Student: What kind of surface does this nanobody cover on its target, human Alsin (ALS2)?

The target sequence is: GYIASLHELATTERRFYSKLSDIKSQILRPLLSLENLGTTTTVQLLQEVASRFSKLCYLIGQHGASLSSFLHGVKEARSLVILKHSSLFLDSYTEYCTSITNFLVMGGFQLLAKPAIDFLNKNQELLQDLSEVNDENTQLMEILNTLFFLPIRRLHNYAKVLLKLATCFEVASPEYQKLQDSSSCYECLALHLGRK

The starting nanobody is: EVQLVESGGGVVQPGRSLRLSCAASGFTFSEYAMHWVRQAPGKGLEWIGNIYFSGSTWYNPSLKSLVTISRDDSTNTLYLQMNSLRAEDTAIYYCARDSYDIETGWSESFDSWGKGTLVTVSS

Tutor: It covers a helical surface that mixes hydrophobic and polar side chains. All structures and binding effects here are model predictions, and experiments might show otherwise.

Numbering runs sequentially along each chain, without an antibody scheme. In the binder's CDR2, F53 nestles among target L59, Q62, V81, H85, L88 and F89, flanked by binder Y52 and S54. In CDR1, E31 forms a salt bridge with target K55, and the A33 backbone hydrogen-bonds to target Y58 and Q62. From CDR3, D98 and Y100 lean against target Y58.

Student: Each round mutates the parent, the best design so far. Does the D98I+D101Q+E103L variant outperform the starting design at binding?

Tutor: No, it is predicted to underperform badly, so the parent stays. Binder D98 hydrogen-bonds to target Y58, while D101 and E103 have no lasting contacts. Isoleucine's side chain cannot make that bond, which is a plausible cause. However, three mutations arrive together, and the variant cannot be placed reliably on the target.

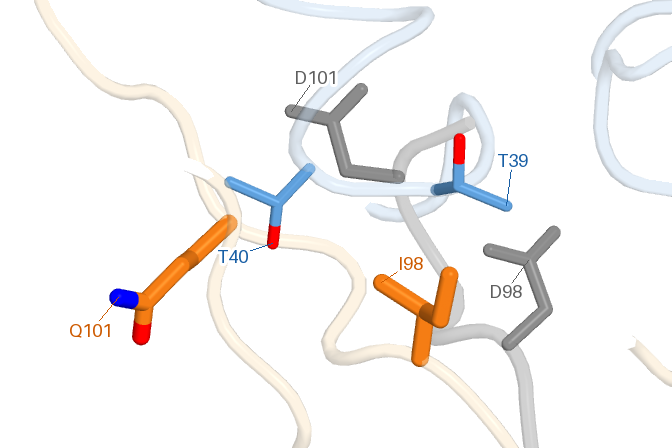
D98I and D101Q are shown near target T39 and T40, with the old binder overlaid on the new pose, old side chains gray, new ones orange and target residues blue. These views use one predicted model apiece and draw its polar contacts as dashes; the description keeps to bonds found in a majority of the models.

Student: Is W58F+E108D+S109A an upgrade?

Tutor: No, more of a predicted sidegrade, and it is not kept. Binder W58 in CDR2 grazes target A65, and the smaller phenylalanine only skims A65, S68 and S69. CDR3 positions 108 and 109 hold no stable contact before or after. Binder I102 and W106 gain hydrogen bonds to target R29 and Y17, respectively, without evident benefit.

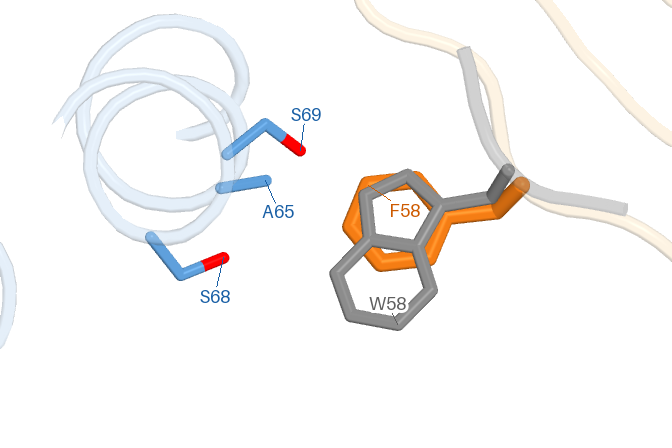
W58F is shown beside target A65, S68 and S69.

Student: Would W58F+E103Y bind more weakly than the parent, or more strongly?

Tutor: Probably neither; the predictions are roughly equal, and the parent stays. Binder F58 now rests against target A65. In CDR3, tyrosine brushes target R29, L32 and S33, where glutamate has no steady partner. The backbones of binder D101 and I102 also bond to target K24 and R29, so extra contacts alone need not improve a design.

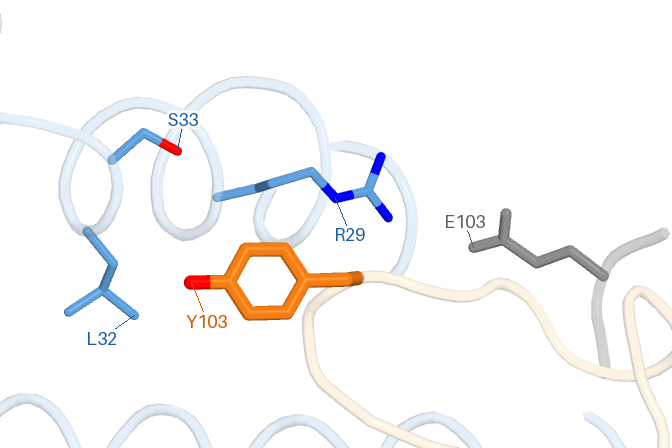
E103Y is shown with target R29, L32 and S33, the old binder overlaid on the new pose.

Student: Does W58F+S107Y outperform the parent?

Tutor: No, they are predicted to perform alike, so neither mutation carries forward. Binder F58 only grazes target A65 and S69, and CDR3 position 107 finds no lasting partner as serine or tyrosine. An aromatic ring presumably offers little without a surface to lie against.

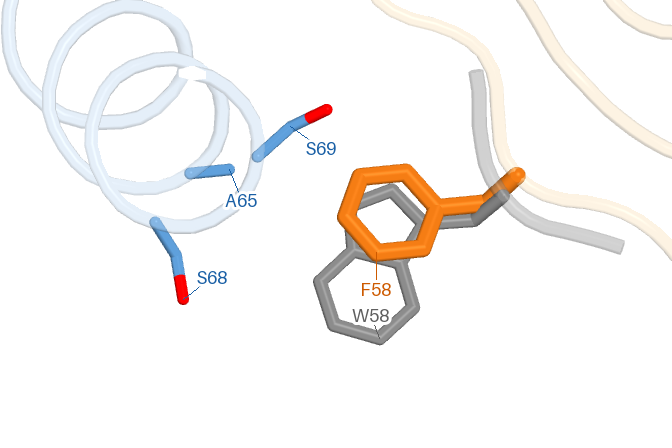
W58F is shown with target A65, S68 and S69.

Student: Is W58Y+E103Y+S107E+E108H an upgrade?

Tutor: Yes, a large predicted upgrade, and it becomes the parent. Where tryptophan only grazes target A65, the binder's new Y58 packs against it and hydrogen-bonds to its backbone. Binder Y103 and E107 lightly touch target L32 and Y17, respectively, and H108 has no steady contact. The binder's I102 backbone also gains a bond to target R29.

The hydroxyl at binder position 58 is an attractive explanation, since phenylalanine lacks it and W58F+E103Y makes no headway. With four mutations together, that remains an inference.

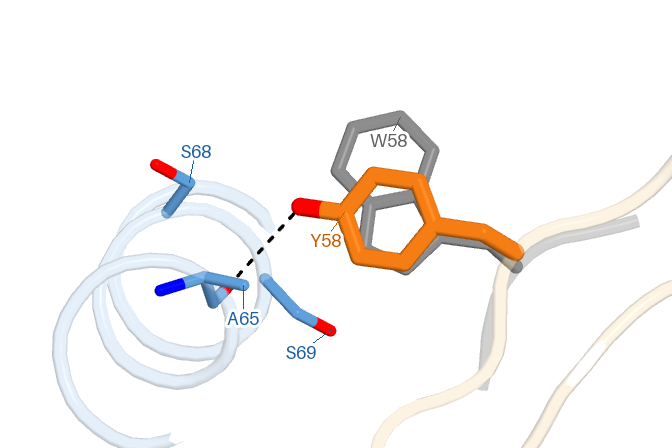
W58Y is shown beside target A65, S68 and S69.

Student: Would Y103W+S109A bind more weakly than this parent, or more strongly?

Tutor: Much more weakly, the predictions say, so it is dropped. In the parent, Y103 just brushes target L32, and S109 has no stable partner. The variant has no trustworthy pose, and such sparse contacts do not explain so large a loss.

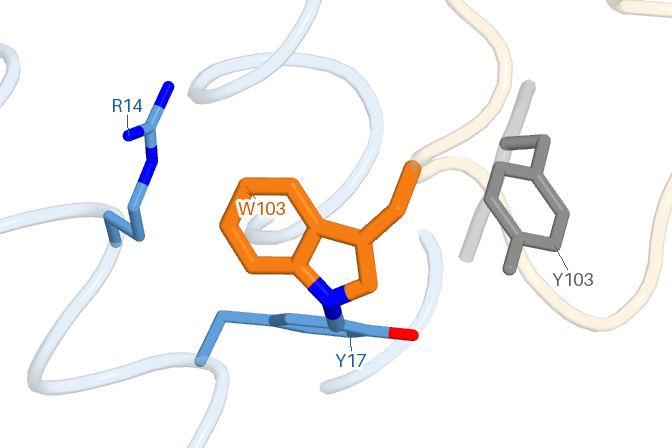
Y103W is shown with target R14 and Y17, the old binder overlaid on the new pose.

Student: Does Y52M outperform the parent?

Tutor: No, it is predicted to fall far short, and Y52 stays. This CDR2 tyrosine lies against target Q62 and A65, whereas the methionine variant has no dependable placement. Here a single mutation is responsible. A flexible chain probably cannot replace the flat, rigid ring against the helix.

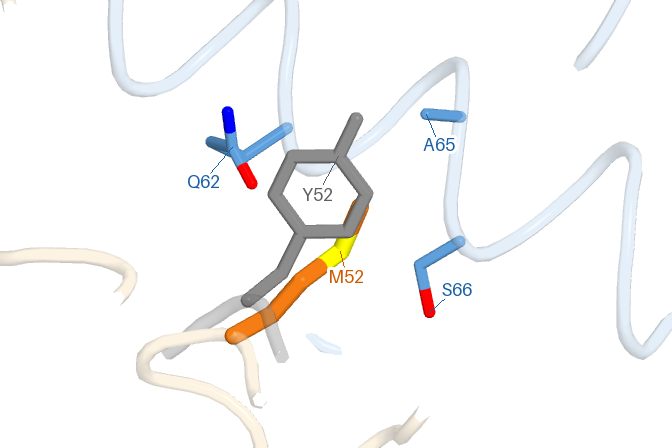
Y52M is shown with target Q62, A65 and S66.

Student: Is I102L+Y103W+E107R an upgrade?

Tutor: No, it is a computed sidegrade, and the parent stays. Binder I102 contacts target K24, L28, R29 and A50. Leucine keeps L28, R29 and the backbone bond to R29, but trades the others for L32. Binder W103 settles against target R29 and S33, while R107 loses glutamate's faint touch on target Y17. These exchanges may cancel. Tryptophan at 103 is evidently tolerable in this combination.

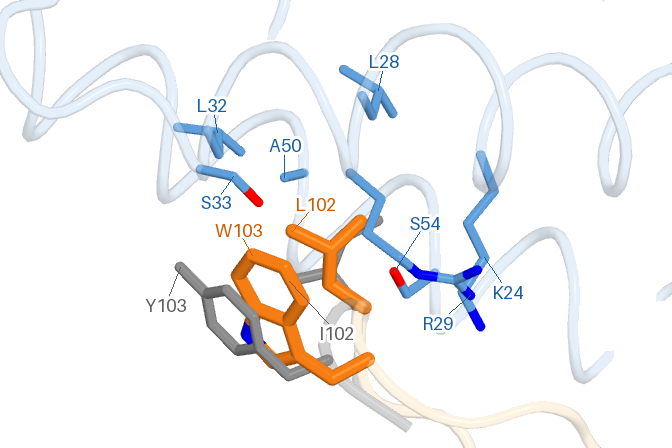
I102L and Y103W are shown among target K24, L28, R29, L32, S33, A50 and S54.

Student: Would S30R+E107R bind more weakly or more strongly?

Tutor: Slightly more strongly, by prediction, making it the new parent. Position 30 in CDR1 has no steady contact as serine or arginine, and position 107 again gives up its brush with target Y17. The binder becomes more positively charged, but its direct contacts do not account for the gain.

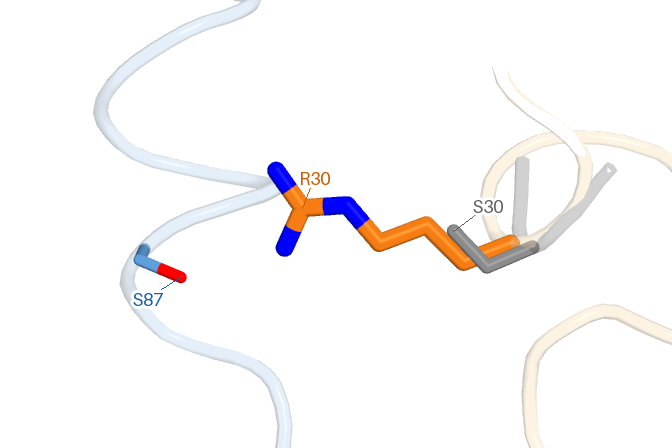
S30R is shown with target S87.

Student: Does I102L+Y103W+R107S outperform that parent?

Tutor: Yes, by a slight predicted margin, and all three carry forward. Binder L102 keeps isoleucine's contacts with target K24, L28 and R29, adding L32 and a backbone bond to R29 that this parent lacks. W103 lies against target R29 and L32, where tyrosine only skims R29 and S33. Position 107 remains unengaged.

Leucine and the broad indole ring plausibly suit the target's leucines and the hydrocarbon stems of its lysine and arginine. Still, the same pair is neutral in round eight, so any benefit seems to depend on context.

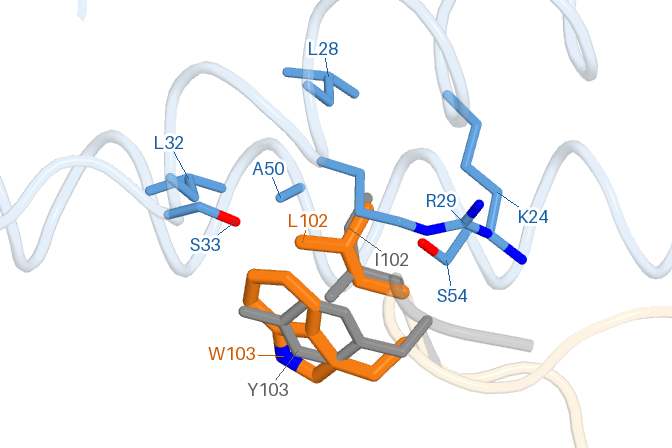
I102L and Y103W are shown with target K24, L28, R29, L32, S33, A50 and S54.

Student: Is E31W+L102G+W103T an upgrade?

Tutor: No, a predicted downgrade, and it is set aside. Binder W31 contacts target K55, L59, L88 and S92, but forfeits the salt bridge to K55. G102 and T103 leave the patch around target R29 and L32 and merely graze Y17. The pose shifts, and binder S54 and S56 lose their contacts with target S66. Losing the charge pair, the hydrophobic bulk in CDR3, or both could be responsible.

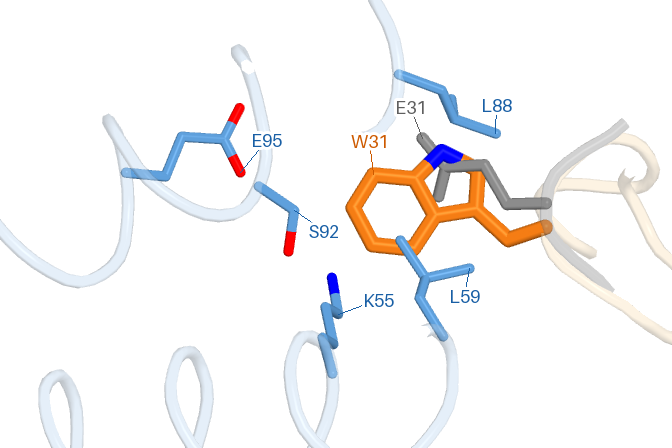
E31W is shown with target K55, L59, L88, S92 and E95.

Student: Would W106E+S107R+S109A bind more weakly or more strongly?

Tutor: Probably neither; computed binding is about equal, so the parent stays. Binder W106 in CDR3 rests on target S21, a contact glutamate loses, while positions 107 and 109 remain without steady partners. Elsewhere, binder Y58 gains packing against target A65, and L102 loses target K24. The S21 contact looks dispensable. This variant also holds both W103 and A109, so their poor showing in round six appears specific to that background.

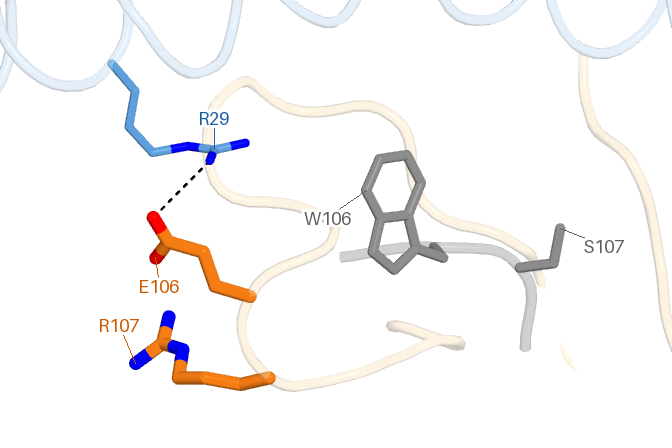
W106E and S107R are shown with target R29, the old binder overlaid on the new pose.

Student: Does S54L outperform the parent?

Tutor: No, it is expected to underperform severely, and serine stays. Binder S54 hydrogen-bonds to target S66 and sits against V81. Leucine removes the hydroxyl and adds bulk right beside binder F53. Either could disrupt the fit, though the variant's pose is too uncertain to say which.

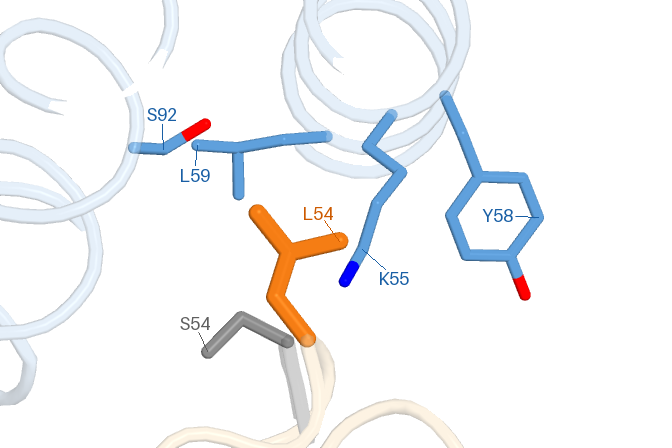
S54L is shown with target K55, Y58, L59 and S92, the old binder overlaid on the new pose.

Student: Is A33S+W106E+S107R an upgrade?

Tutor: No, a large predicted downgrade, and it is not kept. Binder S33 retains alanine's backbone bond to target Y58, but bonds to Q62 through its side chain instead. Binder E31 and F53 lose their backbone bonds to Q62, and S54 loses its bond to target S66. E106 trades tryptophan's contact with target S21 for bonds to Y17 and S25, but sits near the like-charged D22. R107 has no steady contact.

Since W106E and S107R are tolerated in round twelve, A33S disturbing the bonds around Q62 is a reasonable suspicion, although charge repulsion may contribute.

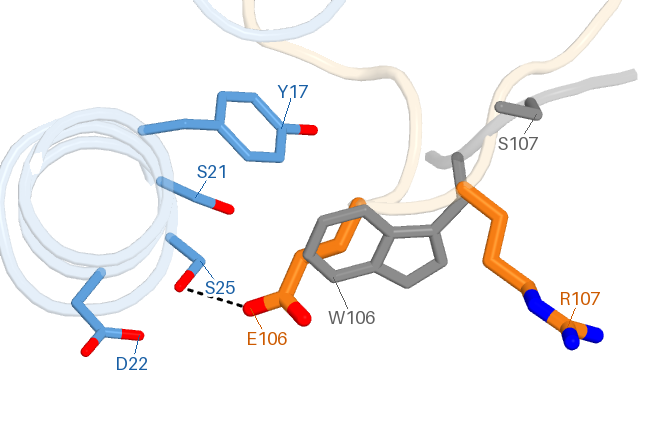
W106E and S107R are shown with target Y17, S21, D22 and S25.

Student: Which design is best overall?

Tutor: The one from round ten, which carries S30R+W58Y+I102L+E103W+E108H relative to the start. It is predicted to bind far better than the starting design, with moderate confidence in its interface.

Its sequence is: EVQLVESGGGVVQPGRSLRLSCAASGFTFREYAMHWVRQAPGKGLEWIGNIYFSGSTYYNPSLKSLVTISRDDSTNTLYLQMNSLRAEDTAIYYCARDSYDLWTGWSHSFDSWGKGTLVTVSS

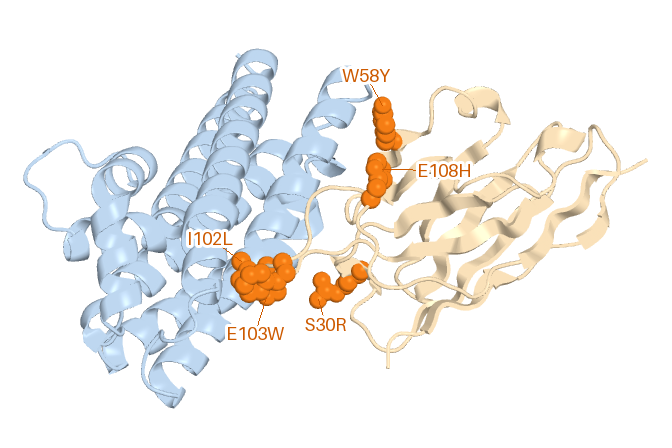
The final complex is shown with the target pale blue, the binder pale orange and side chains that differ from the start as orange spheres.

Student: So what does this target want from a binder?

Tutor: The predictions favor preserving the core around target K55, Y58 and Q62. On the binder, that means acidic E31 and D98, a small A33, aromatic Y52, F53 and Y100, and a small, polar S54. Single mutations support Y52 and S54. The case for E31, A33 and D98 comes from combined mutations, and for F53 and Y100 from contacts alone.

Beyond the core, they favor tyrosine at binder position 58, which arrives with the largest gain, although its contact with target A65 does not persist in the final model. They also lean toward large hydrophobic side chains at 102 and 103, covering target L28, R29 and L32. Binder position 107 accepts varied side chains.

They disfavor methionine at 52 and leucine at 54 and, less certainly, serine at 33, replacing acidic E31 or D98 with hydrophobic residues, and shrinking 102 and 103.